# Side-chain substitutions in a minibinder against a zinc-finger domain-containing protein

Target, a transcription factor zinc-finger domain-containing protein from Methylobacteriaceae: MSAPFCTDCGTEAAMMLGWEAVVSDPSLADARVWSCPVCRESWCRHDPISDRPIGTPAGEETRTARALLAERQIARIIAEALAQNPNASALADDRITGFTAALLGIERGHAAIEQLDLEQCRKLWHALHRASYADIVRHAQTYRPGKPTQSSLTEQGAAA

Starting binder, 63 residues: MSKLYELSFSELDKIDDFLDDFEDEIRSEGIDVVERVLVKRFGLDEDSARELAIIKGREVLSR

The site was largely helical, with a nonpolar patch around target A65, L68, L118, C121 and W125, bordered by R72, R76, R122, H126, H129 and R130. The binder approached it with its N-terminal loop and helices 1 and 3. All structures and binding effects were computed, and none was measured. Each variant was compared with the template, the best design up to that point.

## The N-terminal loop and helices 1 and 3

Y5D replaced a binder loop tyrosine that lay against target H126. It was predicted to favor binding and entered the template. The aspartate still touched H126, and its negative charge may have suited the basic surroundings.

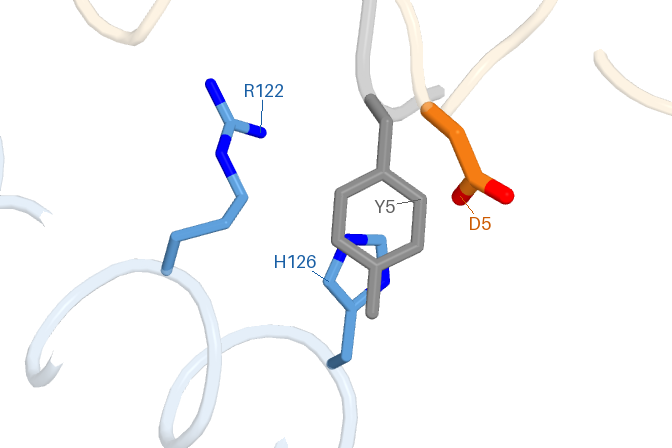
Y5D near target R122 and H126, with the old side chain gray, the new one orange and target residues blue. Each close-up shows one of several predicted models, with close polar atoms joined by dashes; the text goes by what most predictions agree on, which may be fewer bonds.

F9L shortened a helix 1 residue that contacted target A65, L118, C121, R122 and W125 and hydrogen-bonded to E61 through its backbone. The variant was modelled as a far worse binder. No reliable complex emerged, suggesting that leucine could not fill the space occupied by the ring.

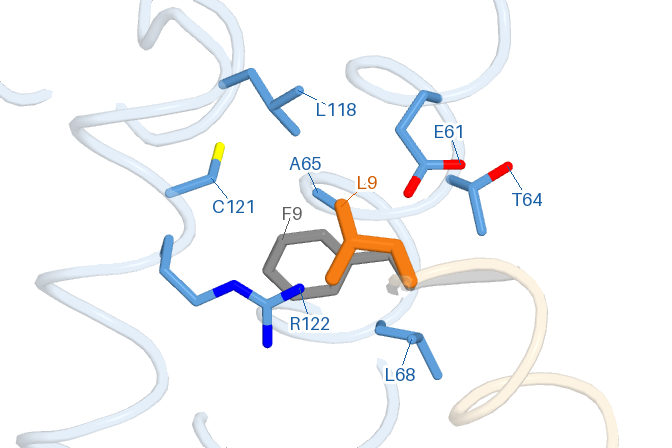
F9L overlaid on the template pose, with target residues including A65, L118, C121 and R122.

I55L altered a helix 3 residue resting on target H129. The predicted outcome was essentially a tie, and isoleucine was retained. Leucine reached target Q73 and R76 as well as H129, apparently without net benefit.

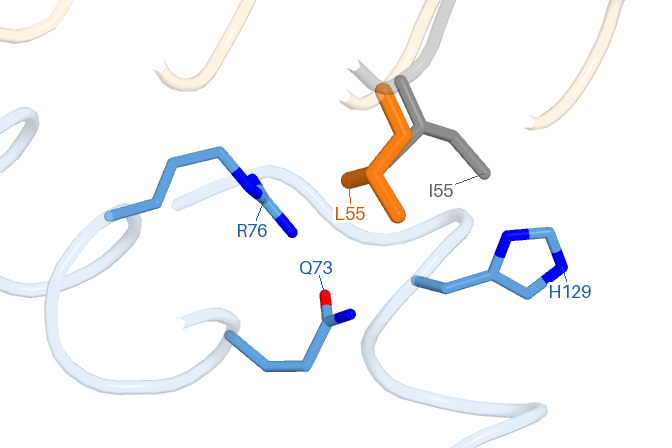
I55L with target Q73, R76 and H129.

S8Y enlarged a loop residue that only grazed target E61 and R122. With it, the binder was expected to grip far more loosely than the template. Its placement became uncertain, perhaps because the bulky ring disturbed the approach of neighboring F9.

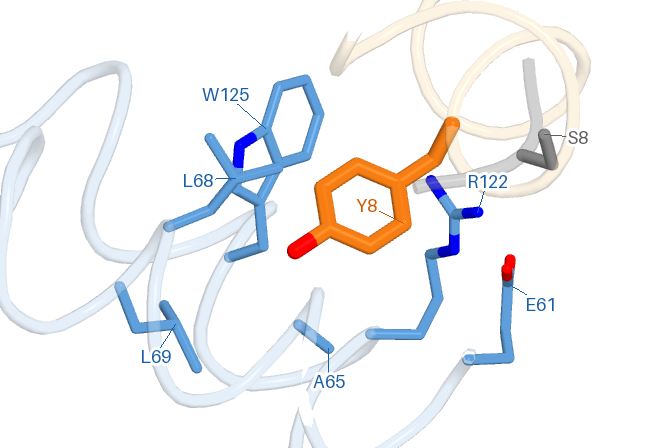
S8Y overlaid on the template pose, with target residues including E61, R122 and W125.

I55S placed a small polar residue where isoleucine met target H129. It was computed to favor binding and was carried forward. Serine hydrogen-bonded to the H129 backbone, which neither the isoleucine nor the leucine side chain could do, a plausible source of the gain. Binder F9 also gained contact with target E61, and binder L52 with W125, while binder R58 lost its contacts with R76 and E80.

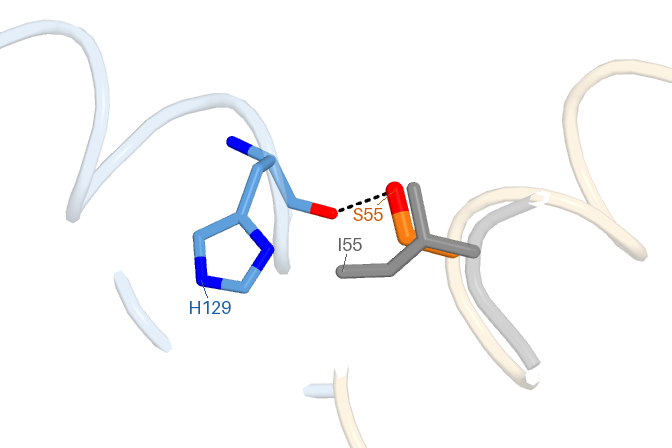
I55S with target H129.

L7A and L12M were combined. Binder L7 had formed a backbone hydrogen bond to target R122, and L12 had leaned on W125. The pair was predicted to give a far poorer binder, with no dependable pose. Either change might have loosened the nonpolar cluster around F9, but their effects were not separated.

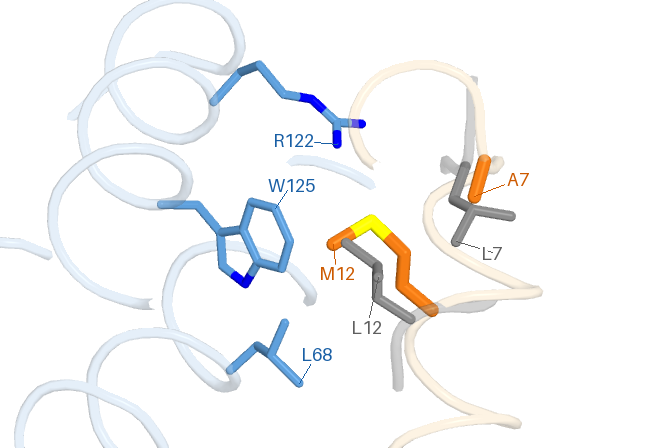
L7A and L12M overlaid on the template pose, with target L68, R122 and W125.

## Helix 1 and the face opposite W125 to R130

D13N removed the charge from a binder residue touching target T64. The computed result was little change, and the template stood. Asparagine contacted L68 instead, suggesting that the charge mattered little here.

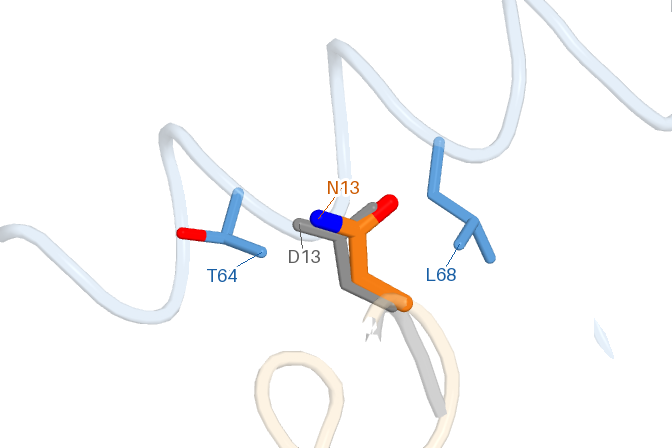
D13N with target T64 and L68.

D13N was next paired with L52V, altering the binder residues against target T64 and W125, respectively. This variant was expected to hold the target less tightly and was set aside. N13 again met L68, and binder L4 gained a backbone hydrogen bond to R122, but V52 lost W125 and only brushed H129. Since D13N alone had been neutral, the shorter valine was the likely cause.

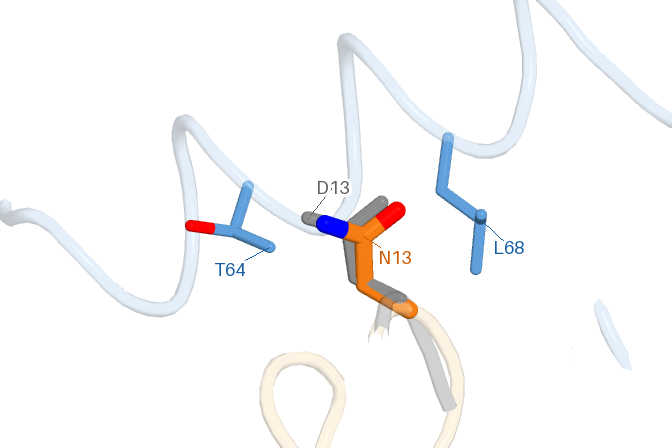
D13N, from the variant with L52V, beside target T64 and L68.

E51R reversed the charge of a binder residue that hydrogen-bonded to target H129 and formed a salt bridge with R130. It was predicted to be strongly unfavorable. Both interactions disappeared and the new arginine lay close to R130, so repulsion had probably replaced attraction.

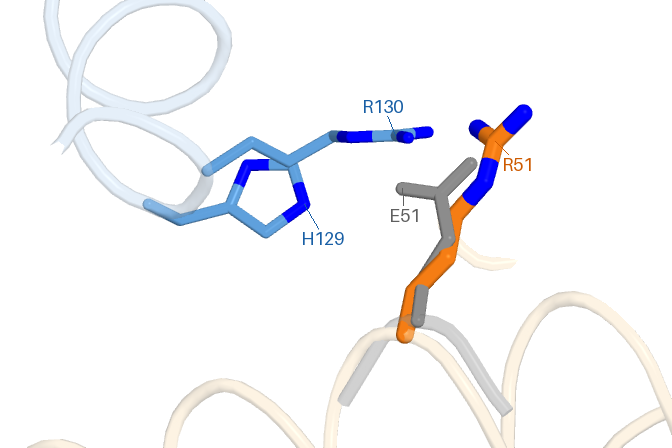
E51R with target H129 and R130.

## The surface around L68 and R72

K3S and D16E were made together. Binder K3 had no stable target contact, whereas D16 lay against target R72. The variant was modelled as a better binder and became the template. S3 remained free, E16 kept the R72 contact, and binder S10 gained a backbone hydrogen bond to target E61. Either the longer acidic side chain or the removal of a positive charge near a basic site could have helped.

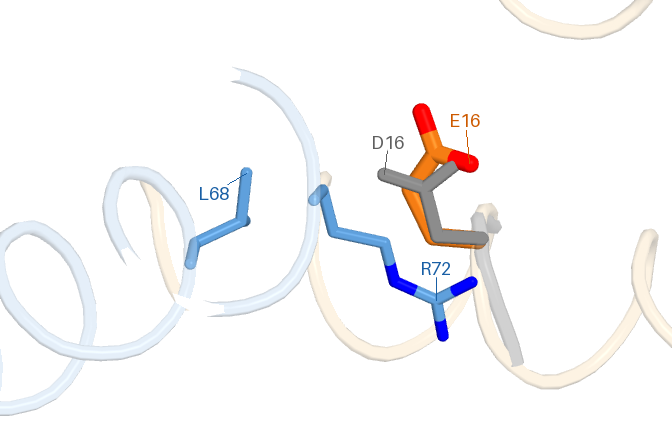
D16E with target L68 and R72.

D13N was tested on this template, where the aspartate still touched target T64. Predicted binding was again about even, and the substitution was not adopted. Asparagine kept the T64 contact and binder E59 settled against R72, with no evident advantage.

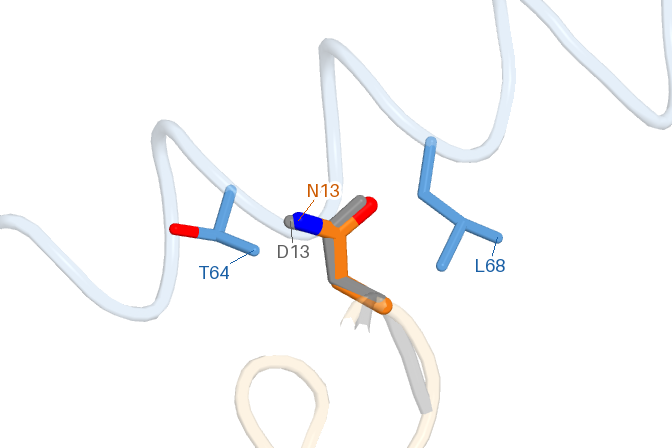
D13N beside target T64 and L68.

K56R and R58A changed two basic residues of helix 3. K56 had sat near the like-charged target R72, and R58 had hydrogen-bonded to the backbone of target R130. The binder was then expected to grip much more weakly. R56 remained near R72, while A58 lost the hydrogen bond and scarcely reached R76. Binder E16 lost its R72 contact and D17 its salt bridge there. These losses presumably outweighed new contacts of binder F9 with L68 and E59 with R76, though neither substitution could be singled out.

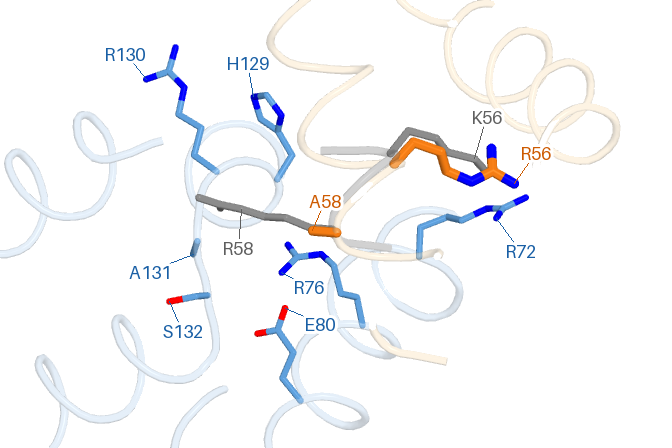
K56R and R58A with target residues including R72, R76 and R130.

D13N was combined with K14E, changing the binder residue at target T64 and a neighbor with no lasting contact. The pair was computed to be favorable and was kept. N13 touched both T64 and L68, and binder F9 and L12 also gained L68. E14 made no steady contact but may have improved charge complementarity. The neutrality of D13N alone pointed to K14E or to the combination.

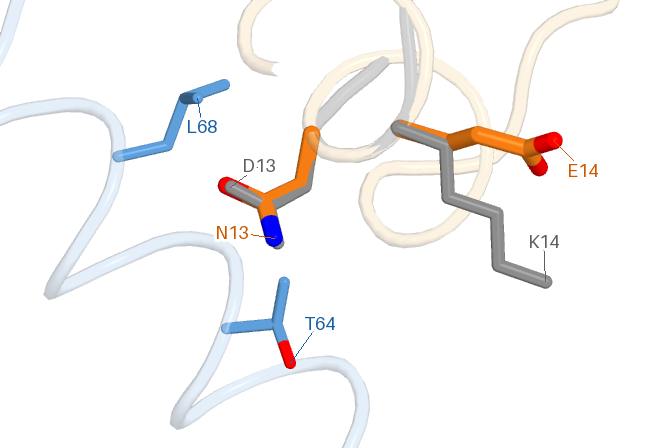
D13N, from the variant with K14E, beside target T64 and L68.

L12M and E16R replaced the binder leucine against target L68 and W125 and the glutamate against R72. The model indicated a far worse binder and could not place it with confidence. R16 would be expected to repel R72, and methionine may have fitted poorly, but neither was tested alone.

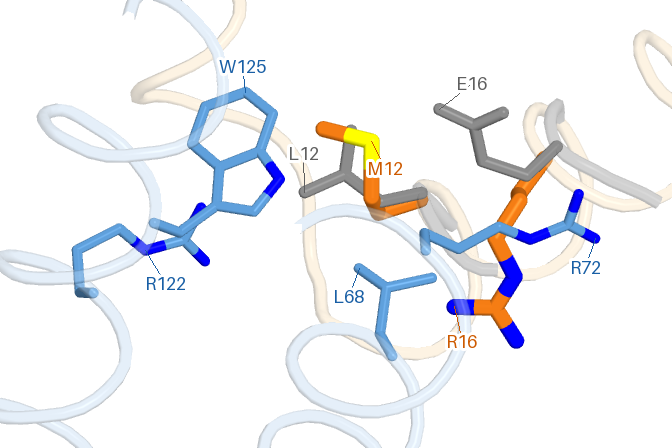
L12M and E16R overlaid on the template pose, with target L68, R72, R122 and W125.

## The contacts of binder positions 9 and 55

F9D substituted a carboxylate for the ring that contacted target A65, L68, L118, C121, R122 and W125. The predicted outcome was a large loss. The binder adopted a different pose in which D9 had no persistent target contact, consistent with the cost of burying a charge in a mostly nonpolar pocket.

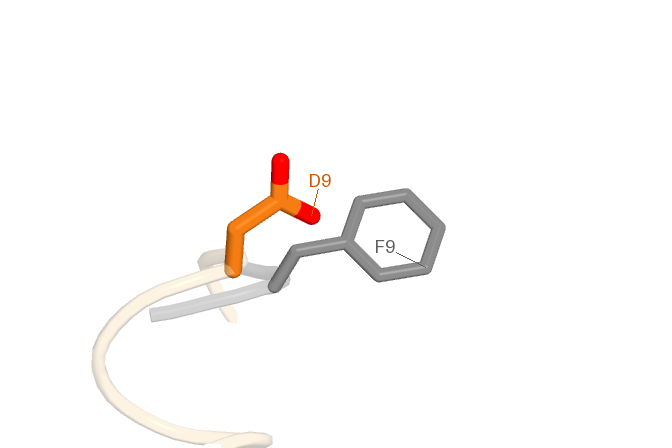
F9D with the template binder overlaid on the variant's pose, and no target residue close enough to be drawn.

F9Y and S55D added a hydroxyl to the same ring and replaced the serine bonded to the target H129 backbone. The variant was expected to bind far more loosely, and no credible pose was found. The hydroxyl may have crowded the pocket, or aspartate may have been unable to donate the hydrogen bond to H129; the pair left both explanations open.

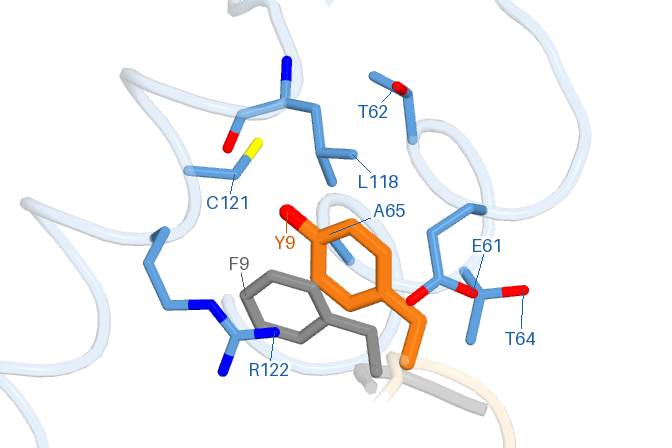
F9Y overlaid on the template pose, with target residues including A65, L118, C121 and R122.

## The resulting interface

The best design carried K3S, Y5D, D13N, K14E, D16E and I55S. It was predicted to bind far better than the starting design, through a confidently modelled interface.

Final binder: MSSLDELSFSELNEIEDFLDDFEDEIRSEGIDVVERVLVKRFGLDEDSARELAISKGREVLSR

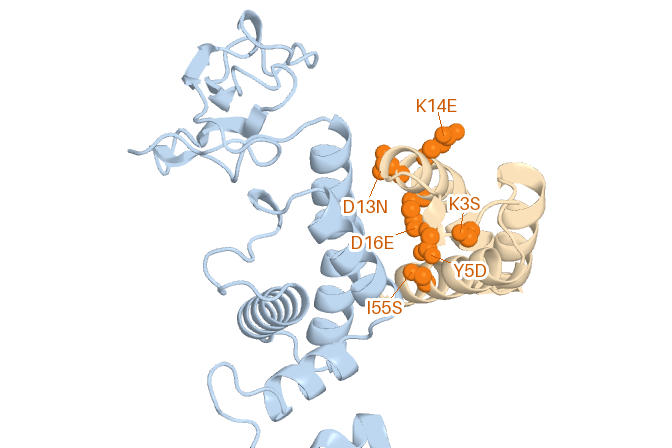
The final complex, with the target pale blue, the binder pale orange and side chains that differ from the start as orange spheres.

The predictions favored phenylalanine at binder position 9, among target A65, L68, L118, C121, R122 and W125, supported by leucines at 12 and 52 against W125. The backbone at binder positions 7, 9 and 10 tied this region to target R122 and E61.

Around that center, they favored acidic and small polar side chains: D5 at target H126, E51 at R130, and S55 at the H129 backbone. Target R72 was met by binder E16, D17, D20 and E59, although these were not tested individually. Position 13 tolerated aspartate or asparagine, and the best design kept R58 bonded to the R130 backbone.

The predictions argued against a smaller or charged residue at position 9, a bulky ring at 8, a positive charge at 51 and, probably, a shorter side chain at 52. L7A, L12M, E16R, K56R, R58A, F9Y and S55D appeared only in unfavorable pairs, so they warranted caution without being individually excluded.